# Substitutions in a minibinder against an arabinanase C-terminal domain-containing protein

The target was an extracellular endo-alpha-(1->5)-L-arabinanase C-terminal domain-containing protein from Cytophagales, possibly a single domain of it.

Target sequence: MKTILLFCSLIFGLIFTTKAQTSIDITGTWIVQVETDMGSGTPTFVLKQEGEKITGTYTGTFGTSEVTGTLKGEVLHLEISIDGNTLRYDGTASATELKGKVDLAGMATGTFVGKKK

Starting 70-residue minibinder: SLSEAEIRALMKEYLRKAVGFFREGKYAEMDQARKEAIEILKKQPPEIGRKFAIQFLSLLRYFKAANANQ

Predicted structure:
Amino acid sequence: MKTILLFCSLIFGLIFTTKAQTSIDITGTWIVQVETDMGSGTPTFVLKQEGEKITGTYTGTFGTSEVTGTLKGEVLHLEISIDGNTLRYDGTASATELKGKVDLAGMATGTFVGKKK
Amino acid sequence: SLSEAEIRALMKEYLRKAVGFFREGKYAEMDQARKEAIEILKKQPPEIGRKFAIQFLSLLRYFKAANANQ
């Protein structure tokens, strides 16, 4: 009787473990729609992921600059410093979508949704 | 003189005003708001005034371009 219950518990645990093993790789080119109360834009991010570390290039209305950031599980943080402005993107990532909130130099805020090119 | 936090709050207010005028096609009023913001920054210590002027003007350029695609 107890052996049958242990077997069922192990099967149940495997189901939960499978969900927890999803790995996200955001390396690639992303077209990002940004919406703020002061306007909108569509910057391009070329990202490279090495473990939790994100590096890459931002190209948008501010020009072109280096991107740095992290991806910890699904939690995404990207940062760009350009022309004295720090742009911060905080949100979540999947294999096909980046989304969250943007802070433009502490002077404007909004949302972003990114799709892999 | 103003703290950096107070300067940032003023520049944020002027940026919103200038972009608002730009959205309405009120370009003279946008220019006036920009000039007023720069005059405030000219009264600050030079390094602080220059830092915020670069930031304000680049953000104004960004949001003008962003709204021109509307």
């Amino acid at each position: 009787m107890k052996t049958i219950l242990l077997f069922c518990s192990l099967i149940f645990g495997l189901i939960f473990t499978t969900k927890a093993q999803t790995s996200i790789d955001i390396t690639g080119t992303w077209i990002v729609q940004v919406e703020t109360d002061m306007g909108s834009g569509t910057p391009t991010f070329v990202l490279k992921q090495e473990g939790e570390k994100i590096t890459g290039t931002y190209t948008g209305t501010f020009g072109t600059s280096e991107v740095t950031g992290t991806l910890k599980g699904e939690v995404l943080h990207l940062e760009i410093s350009i022309d004295g402005n720090t742009l911060r993107y905080d949100g979540t990532a999947s294999a096909t979508e980046l989304k969250g909130k943007v802070d433009l130099a502490g002077m404007a805020t909004g949302t972003f949704v990114g799709k892999k090119k | 003189s103003l703290s950096e936090a107070e300067i940032r709050a003023l520049m944020k207010e002027y940026l919103r005003k200038a972009v608002g005028f730009f959205r309405e096609g009120k370009y003279a009023e946008m220019d006036q708001a920009r000039k007023e913001a720069i005059e405030i920054l000219k009264k600050q210590p030079p390094e602080i005034g220059r830092k915020f002027a670069i930031q304000f003007l680049s953000l104004l350029r960004y949001f003008k371009a962003a709204n021109a695609n509307q």

The site spanned several target strands and loops, with hydrophobic side chains at Met38, Phe62, Leu104 and Met107 and acidic ones at Asp37 and Asp83. Binder helix 1 lay against target Asp37, Met38 and Met107, while helix 3 ran from target Gly84 and Asn85 across the hydrophobic residues to Ser40. All structures and outcomes here came from computational predictions of the interface, and none was measured. Each trial was compared with the parent sequence, meaning the best design up to that point.

## Trial 1: I54H

Binder Ile54, on helix 3, only grazed target Asp83. With histidine in its place, predicted affinity was about the same, and the parent sequence stayed. His54 formed a hydrogen bond to the Asp83 backbone, apparently too small a gain to matter alone.

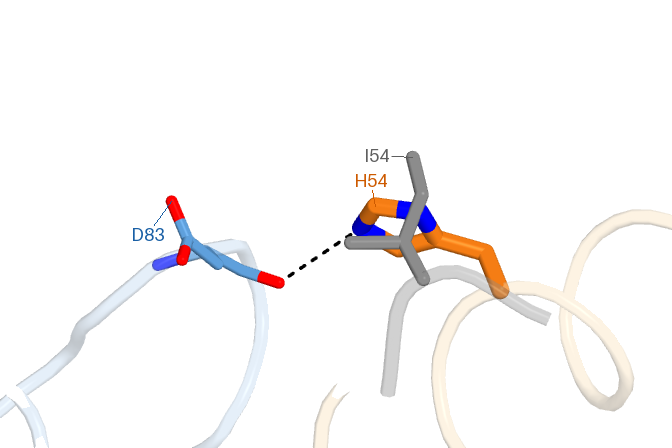
I54H beside target Asp83, with the old side chain in gray, the new one in orange and target residues in blue. In every panel, a dashed line is a polar contact in that particular model; the text follows the consensus of the predictions, so the two can differ.

## Trial 2: L59M

Methionine replaced binder Leu59, which rested against target Phe62, Asn85 and Met107 from helix 3. The variant was predicted to bind about as well as the parent sequence and was not kept. Met59 held those contacts and also reached target Leu104 and Ala105, while binder Phe63 met target Gly39. This wider coverage brought no clear benefit by itself.

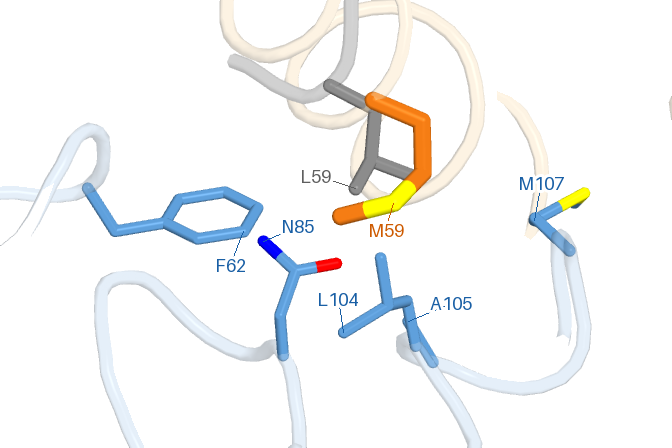
L59M among target Phe62, Asn85, Leu104, Ala105 and Met107.

## Trial 3: M30S/F63L

Binder Met30, on helix 2 and without lasting target contact, became serine. Binder Phe63, on helix 3 and nestled against target Met38, Leu104 and Ala108, became leucine. Predicted affinity fell sharply, and the binder could no longer be placed reliably on the target. Losing the aromatic ring may have removed an anchor, or serine may have destabilized the fold; the trial did not separate these possibilities.

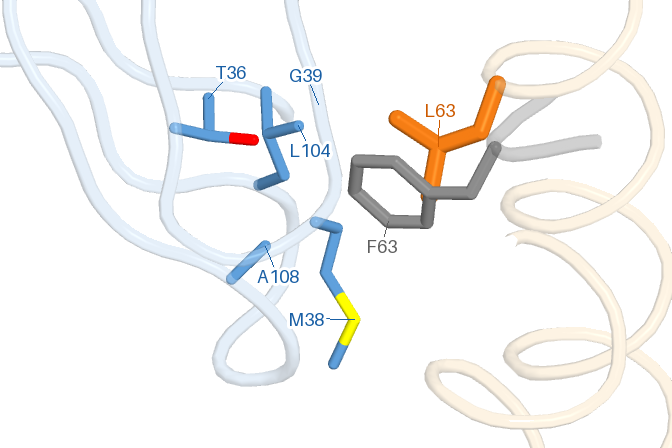
F63L with target Thr36, Met38, Gly39, Leu104 and Ala108.

## Trial 4: Y62E

Binder Tyr62, which leaned on target Thr61 and Phe62 from helix 3, was changed to glutamate. The result was expected to be a weaker binder. Glutamate touched the same residues, but a carboxylate was probably a poorer partner than an aromatic ring for the target's phenylalanine.

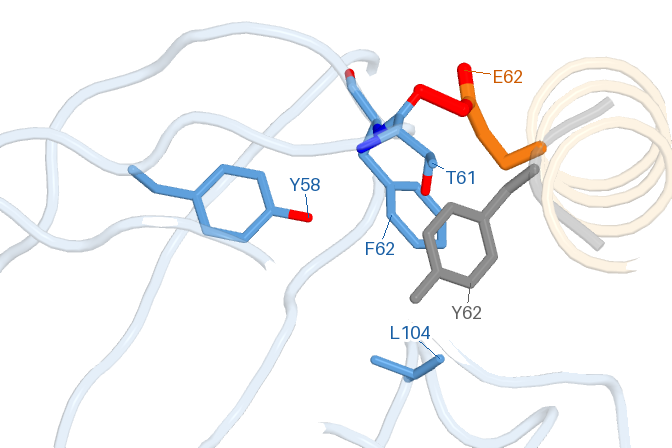
Y62E with target Tyr58, Thr61, Phe62 and Leu104.

## Trial 5: I54H/L59M

This trial combined the substitutions at binder Ile54, near target Asp83, and binder Leu59, against target Phe62, Asn85 and Met107. Predicted affinity rose, and I54H/L59M became the parent sequence.

His54 again bonded to the target's Asp83 backbone, and Met59 contacted target Asn85, Leu104, Ala105 and Met107. Binder Phe63 picked up target Gly39, while binder Gln70 lost its hydrogen bond to target Ser40. Since neither substitution had clearly helped alone, two small gains may have added together.

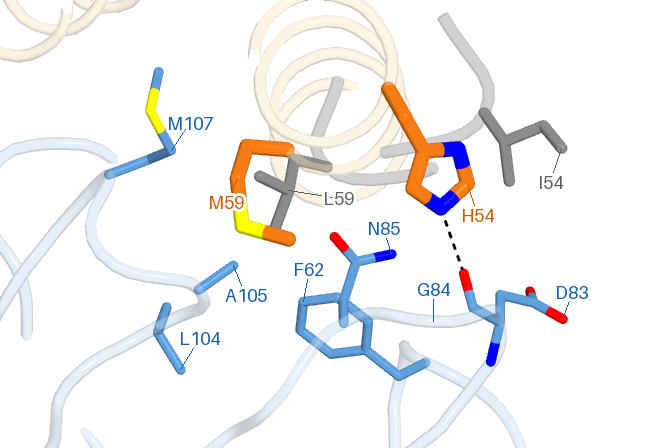
I54H/L59M with target residues including Asp83, Asn85, Leu104, Ala105 and Met107.

## Trial 6: L15Q

On helix 1, glutamine replaced binder Leu15, which sat against target Met38 and Met107. This design was predicted to bind worse. Gln15 retained only Met107, a contact that binder Met11 lost, and binder Phe63 traded target Gly39 for Met107. A polar amide likely suited the space between these methionines less well than leucine did.

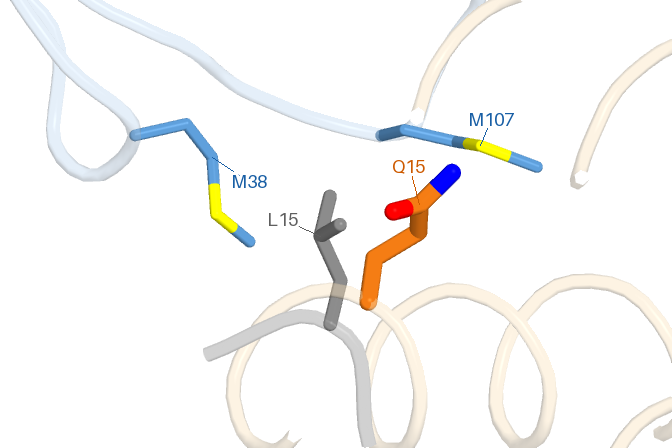
L15Q with target Met38 and Met107.

## Trial 7: K12S

Binder Lys12, lying along target Met107 on helix 1, was shortened to serine. Predicted affinity held steady, and lysine was retained. Ser12 still touched Met107 and added a hydrogen bond to its backbone, but binder Leu15 lost contact with that methionine. The gain and loss may have cancelled.

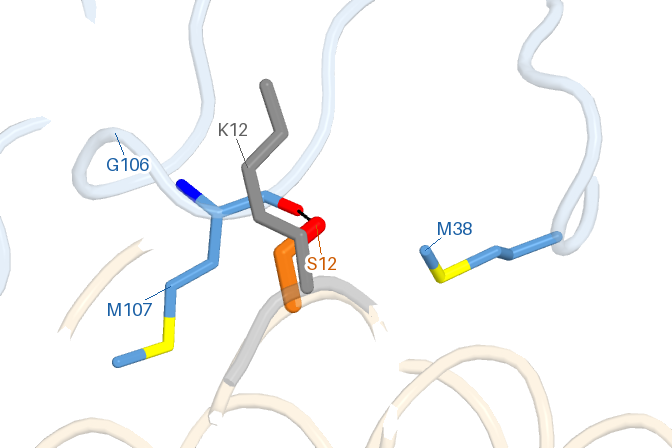
K12S with target Met38, Gly106 and Met107.

## Trial 8: R23Q

Glutamine was tried at binder Arg23, a helix 1 residue that hydrogen-bonded to the backbone of target Asp37 and Met38 and rested on the latter. There was little change in predicted binding, so the parent sequence stood. Gln23 only brushed those residues, while binder Phe63 gained contact with target Thr36. The arginine's hydrogen bonds therefore seemed dispensable.

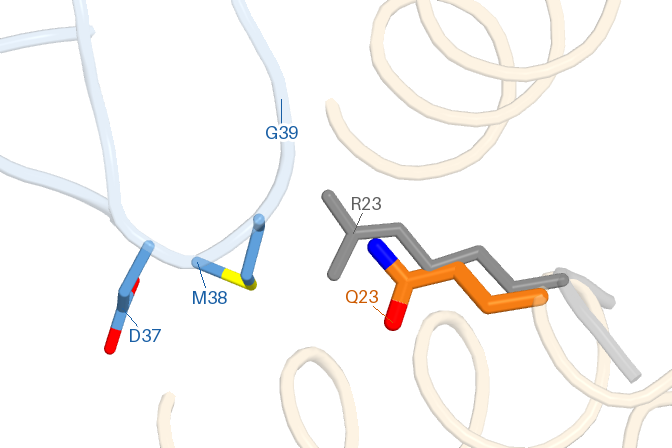
R23Q with target Asp37, Met38 and Gly39.

## Trial 9: A66L

Binder Ala66, late in helix 3, scarcely reached target Ser40 and Thr61 and was enlarged to leucine. The variant was expected to be a stronger binder, and A66L joined I54H/L59M in the parent sequence.

Leu66 settled against both target residues, probably filling space that alanine's methyl group had left open. Elsewhere, binder His54 gained packing against target Asp83, and binder Phe63 let go of target Gly39.

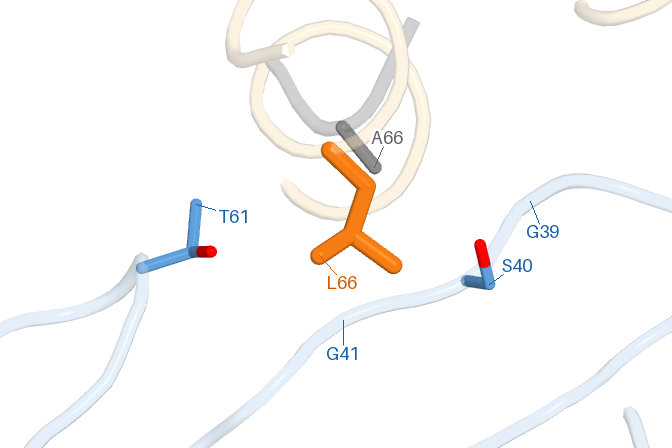
A66L with target Gly39, Ser40, Gly41 and Thr61.

## Trial 10: L66M

Binder Leu66, now against target Ser40 and Thr61, was exchanged for methionine. Predicted affinity fell. Met66 contacted target Gly39 and Ser40 but left Thr61, and binder Tyr62 gained target Ile82 and Leu87. Binder Arg8 lost a hydrogen bond to the target's Gly106 backbone, and binder Met11 and Met59 parted from target Met107 and Phe62, respectively. These scattered changes suggested that branched leucine seated the binder better than flexible methionine.

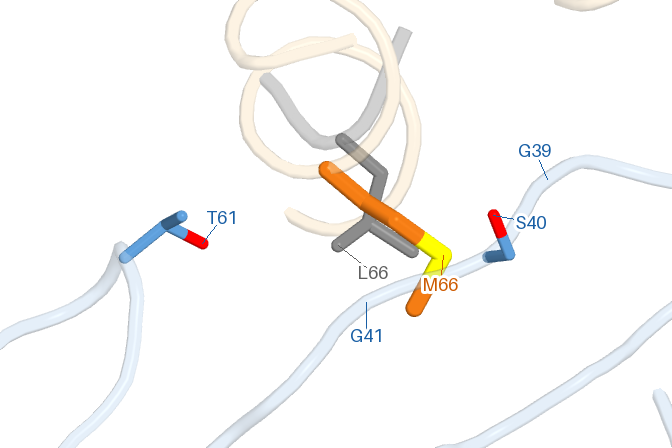
L66M with target Gly39, Ser40, Gly41 and Thr61.

## Trial 11: L66A/N67Q

Binder Leu66, the partner of target Ser40 and Thr61, reverted to alanine. Its neighbor Asn67, hydrogen-bonded to the target's Met38 backbone, became glutamine. The design was predicted to bind worse than the parent sequence.

Ala66 just skimmed target Thr61, and Gln67 found no stable partner. Binder Val19 lost target Met38 and binder Arg23 lost its bond to the target's Asp37 backbone, although binder His54 gained a hydrogen bond to target Asn85. On this trial alone, either substitution could have been responsible.

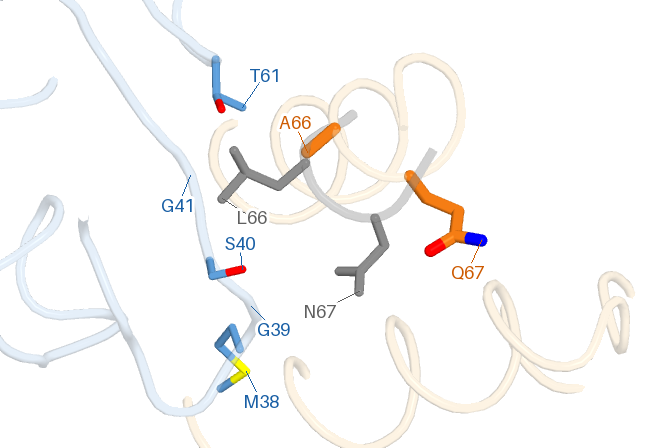
L66A/N67Q with target Met38, Gly39, Ser40, Gly41 and Thr61.

## Trial 12: N67Q

Here binder Asn67, with its bond to the target's Met38 backbone, became glutamine while Leu66 remained. Predicted affinity was essentially unchanged, and the substitution was not adopted. Gln67 again made no lasting contact; binder Phe63 gained target Gly39, and binder Arg23 stopped resting on target Met38. Tolerance of N67Q pointed to the loss of leucine as the likelier cause of the fall in trial 11.

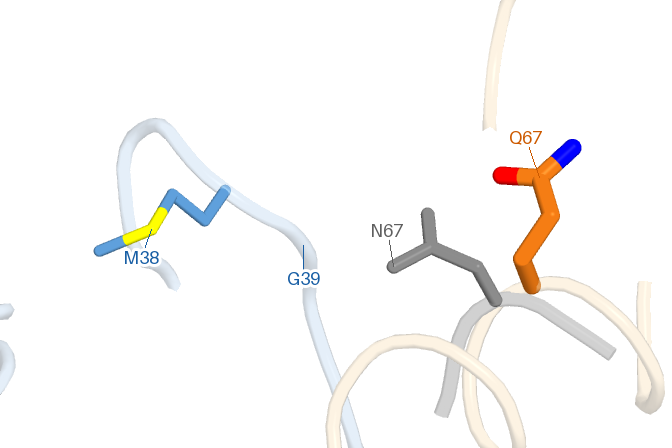
N67Q with target Met38 and Gly39.

## Trial 13: F63D

Aspartate replaced binder Phe63, whose ring lay among target Thr36, Met38, Leu104 and Ala108. A far weaker binder was expected, and no dependable bound arrangement emerged. A short, charged side chain would leave this largely hydrophobic patch unfilled and be costly to bury, which likely explained the result.

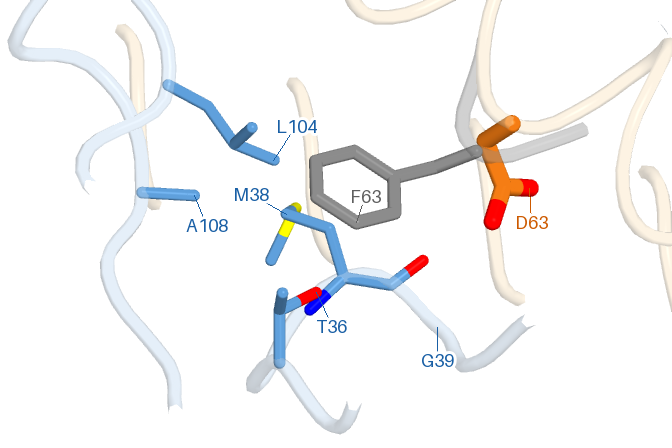
F63D with target Thr36, Met38, Gly39, Leu104 and Ala108.

## Trial 14: R16H/K42E

Binder Arg16, on helix 1 and salt-bridged to target Asp37, became histidine. Binder Lys42, on helix 2 with no persistent target contact, became glutamate. Predicted binding stayed level, and neither substitution was carried forward. His16 hydrogen-bonded to target Asp37 and touched target Met38, perhaps compensating for the salt bridge, while Glu42 remained outside the interface.

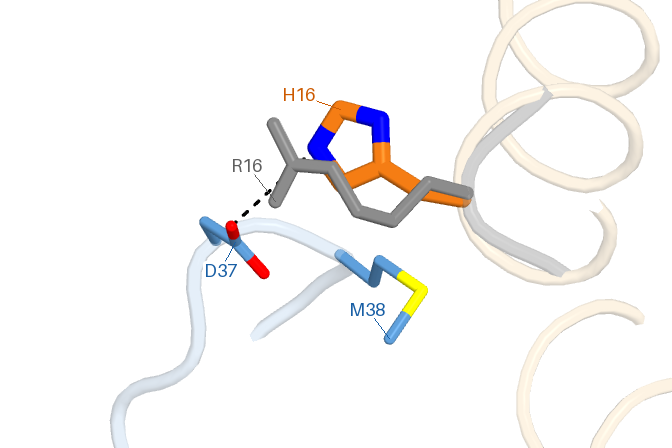
R16H with target Asp37 and Met38.

## Trial 15: L57Y/Y62F

On helix 3, tyrosine replaced binder Leu57, which had no regular target partner, and phenylalanine replaced binder Tyr62, which contacted target Phe62 and Leu104. Together they lowered predicted affinity.

Tyr57 did not engage the target. The new phenylalanine kept target Phe62 but not Leu104, and binder Arg8 lost its bond to the target's Gly106 backbone. The contacts did not show which substitution mattered.

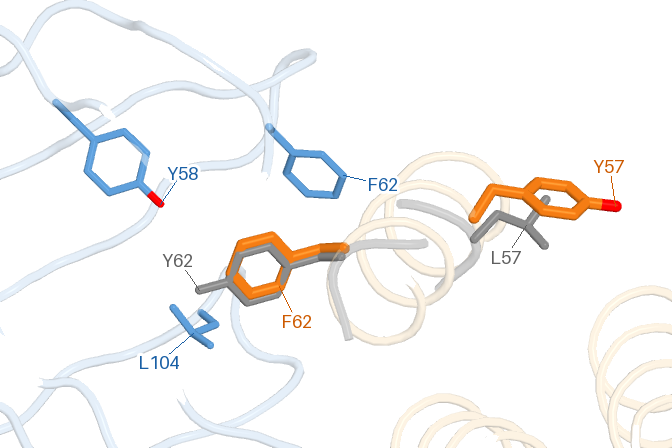
L57Y/Y62F with target Tyr58, Phe62 and Leu104.

## Trial 16: F63V

Binder Phe63, in contact with target Thr36, Met38, Leu104 and Ala108, was changed to valine. The variant was predicted to bind far worse. Val63 reached only Met38, and the bond from binder Arg8 to the target's Gly106 backbone disappeared. Taken with the aspartate and leucine variants, this suggested that the position needed a large, flat ring as well as hydrophobicity.

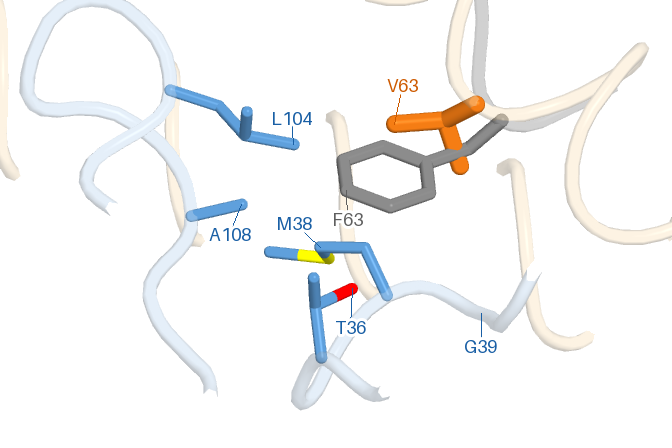
F63V with target Thr36, Met38, Gly39, Leu104 and Ala108.

## Trial 17: R16H/L66A

Histidine replaced binder Arg16, the salt-bridge partner of target Asp37, and alanine replaced binder Leu66 over target Ser40 and Thr61. Predicted affinity dropped. His16 touched target Met38 without bonding to Asp37, Ala66 hardly reached target Gly39 and Ser40, and binder Arg8 lost its bond to target Gly106. Because R16H had been tolerated alongside K42E, L66A was the likelier cause, although it was not isolated here.

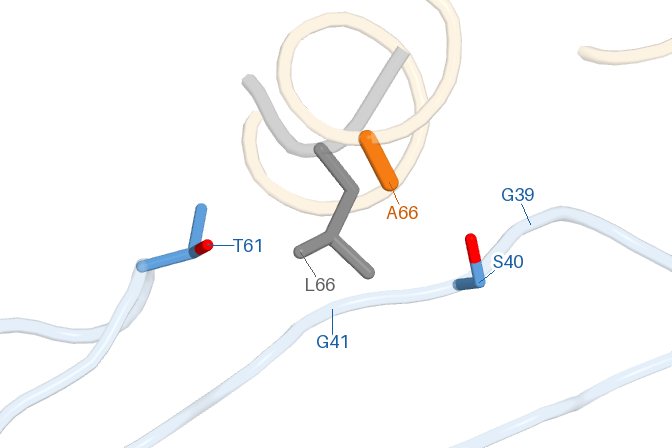
L66A with target Gly39, Ser40, Gly41 and Thr61.

## Trial 18: Y62F

Binder Tyr62, against target Phe62 and Leu104, became phenylalanine with no other change. The design was expected to bind about as well as the parent sequence, which was retained. The new ring contacted only target Phe62, which binder Met59 no longer touched. The hydroxyl thus seemed unnecessary, and the fall in trial 15 probably involved L57Y, alone or in combination with Y62F.

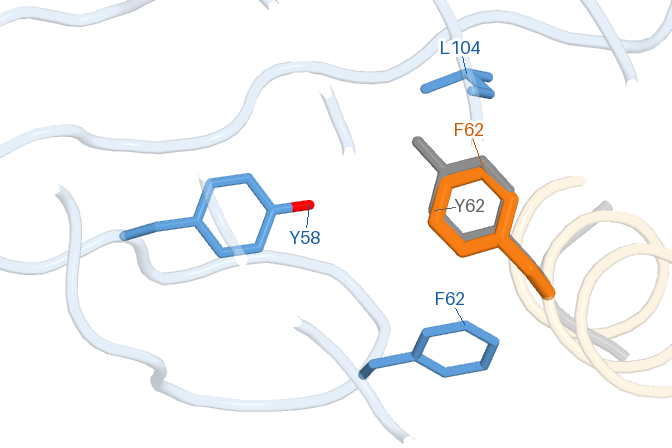
Y62F with target Tyr58, Phe62 and Leu104.

## Final design: I54H/L59M/A66L

The best design was the one from trial 9: SLSEAEIRALMKEYLRKAVGFFREGKYAEMDQARKEAIEILKKQPPEIGRKFAHQFLSMLRYFKALNANQ

It was predicted to bind far better than the starting design, and its interface was modelled with confidence.

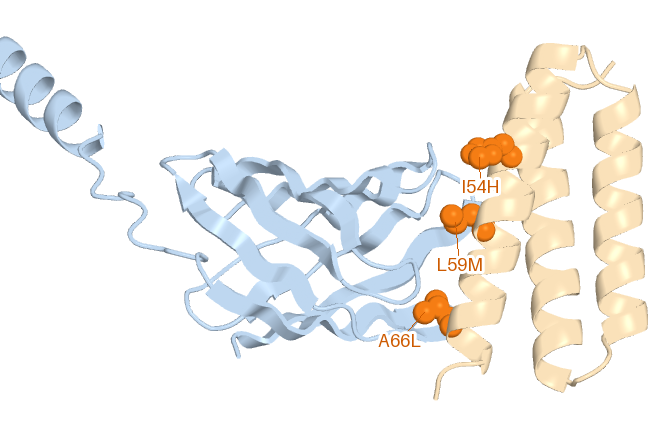
The final complex, with the target in pale blue, the binder in pale orange and the I54H/L59M/A66L side chains as orange spheres.

## What the predictions favored

Binder helix 3 carried much of the interface. The predictions most strongly favored phenylalanine at position 63, against target Thr36, Met38, Leu104 and Ala108. They also favored an aromatic ring, tyrosine or phenylalanine, at binder position 62, and leucine at 66 to cover target Ser40 and Thr61. Binder His54, bonded to the target's Asp83 backbone, and binder Met59, reaching target Leu104, Ala105 and Met107, helped as a pair.

On helix 1, the predictions favored hydrophobic Leu15 between target Met38 and Met107. The binder's polar positions 12, 16, 23 and 67 were more forgiving, each accepting another polar side chain in at least one trial.

The predictions argued against smaller side chains at binder position 63, acidic ones at 62 or 63, glutamine at 15, and alanine or methionine at 66. Tyrosine at 57 was also suspect, though it was tried only in combination.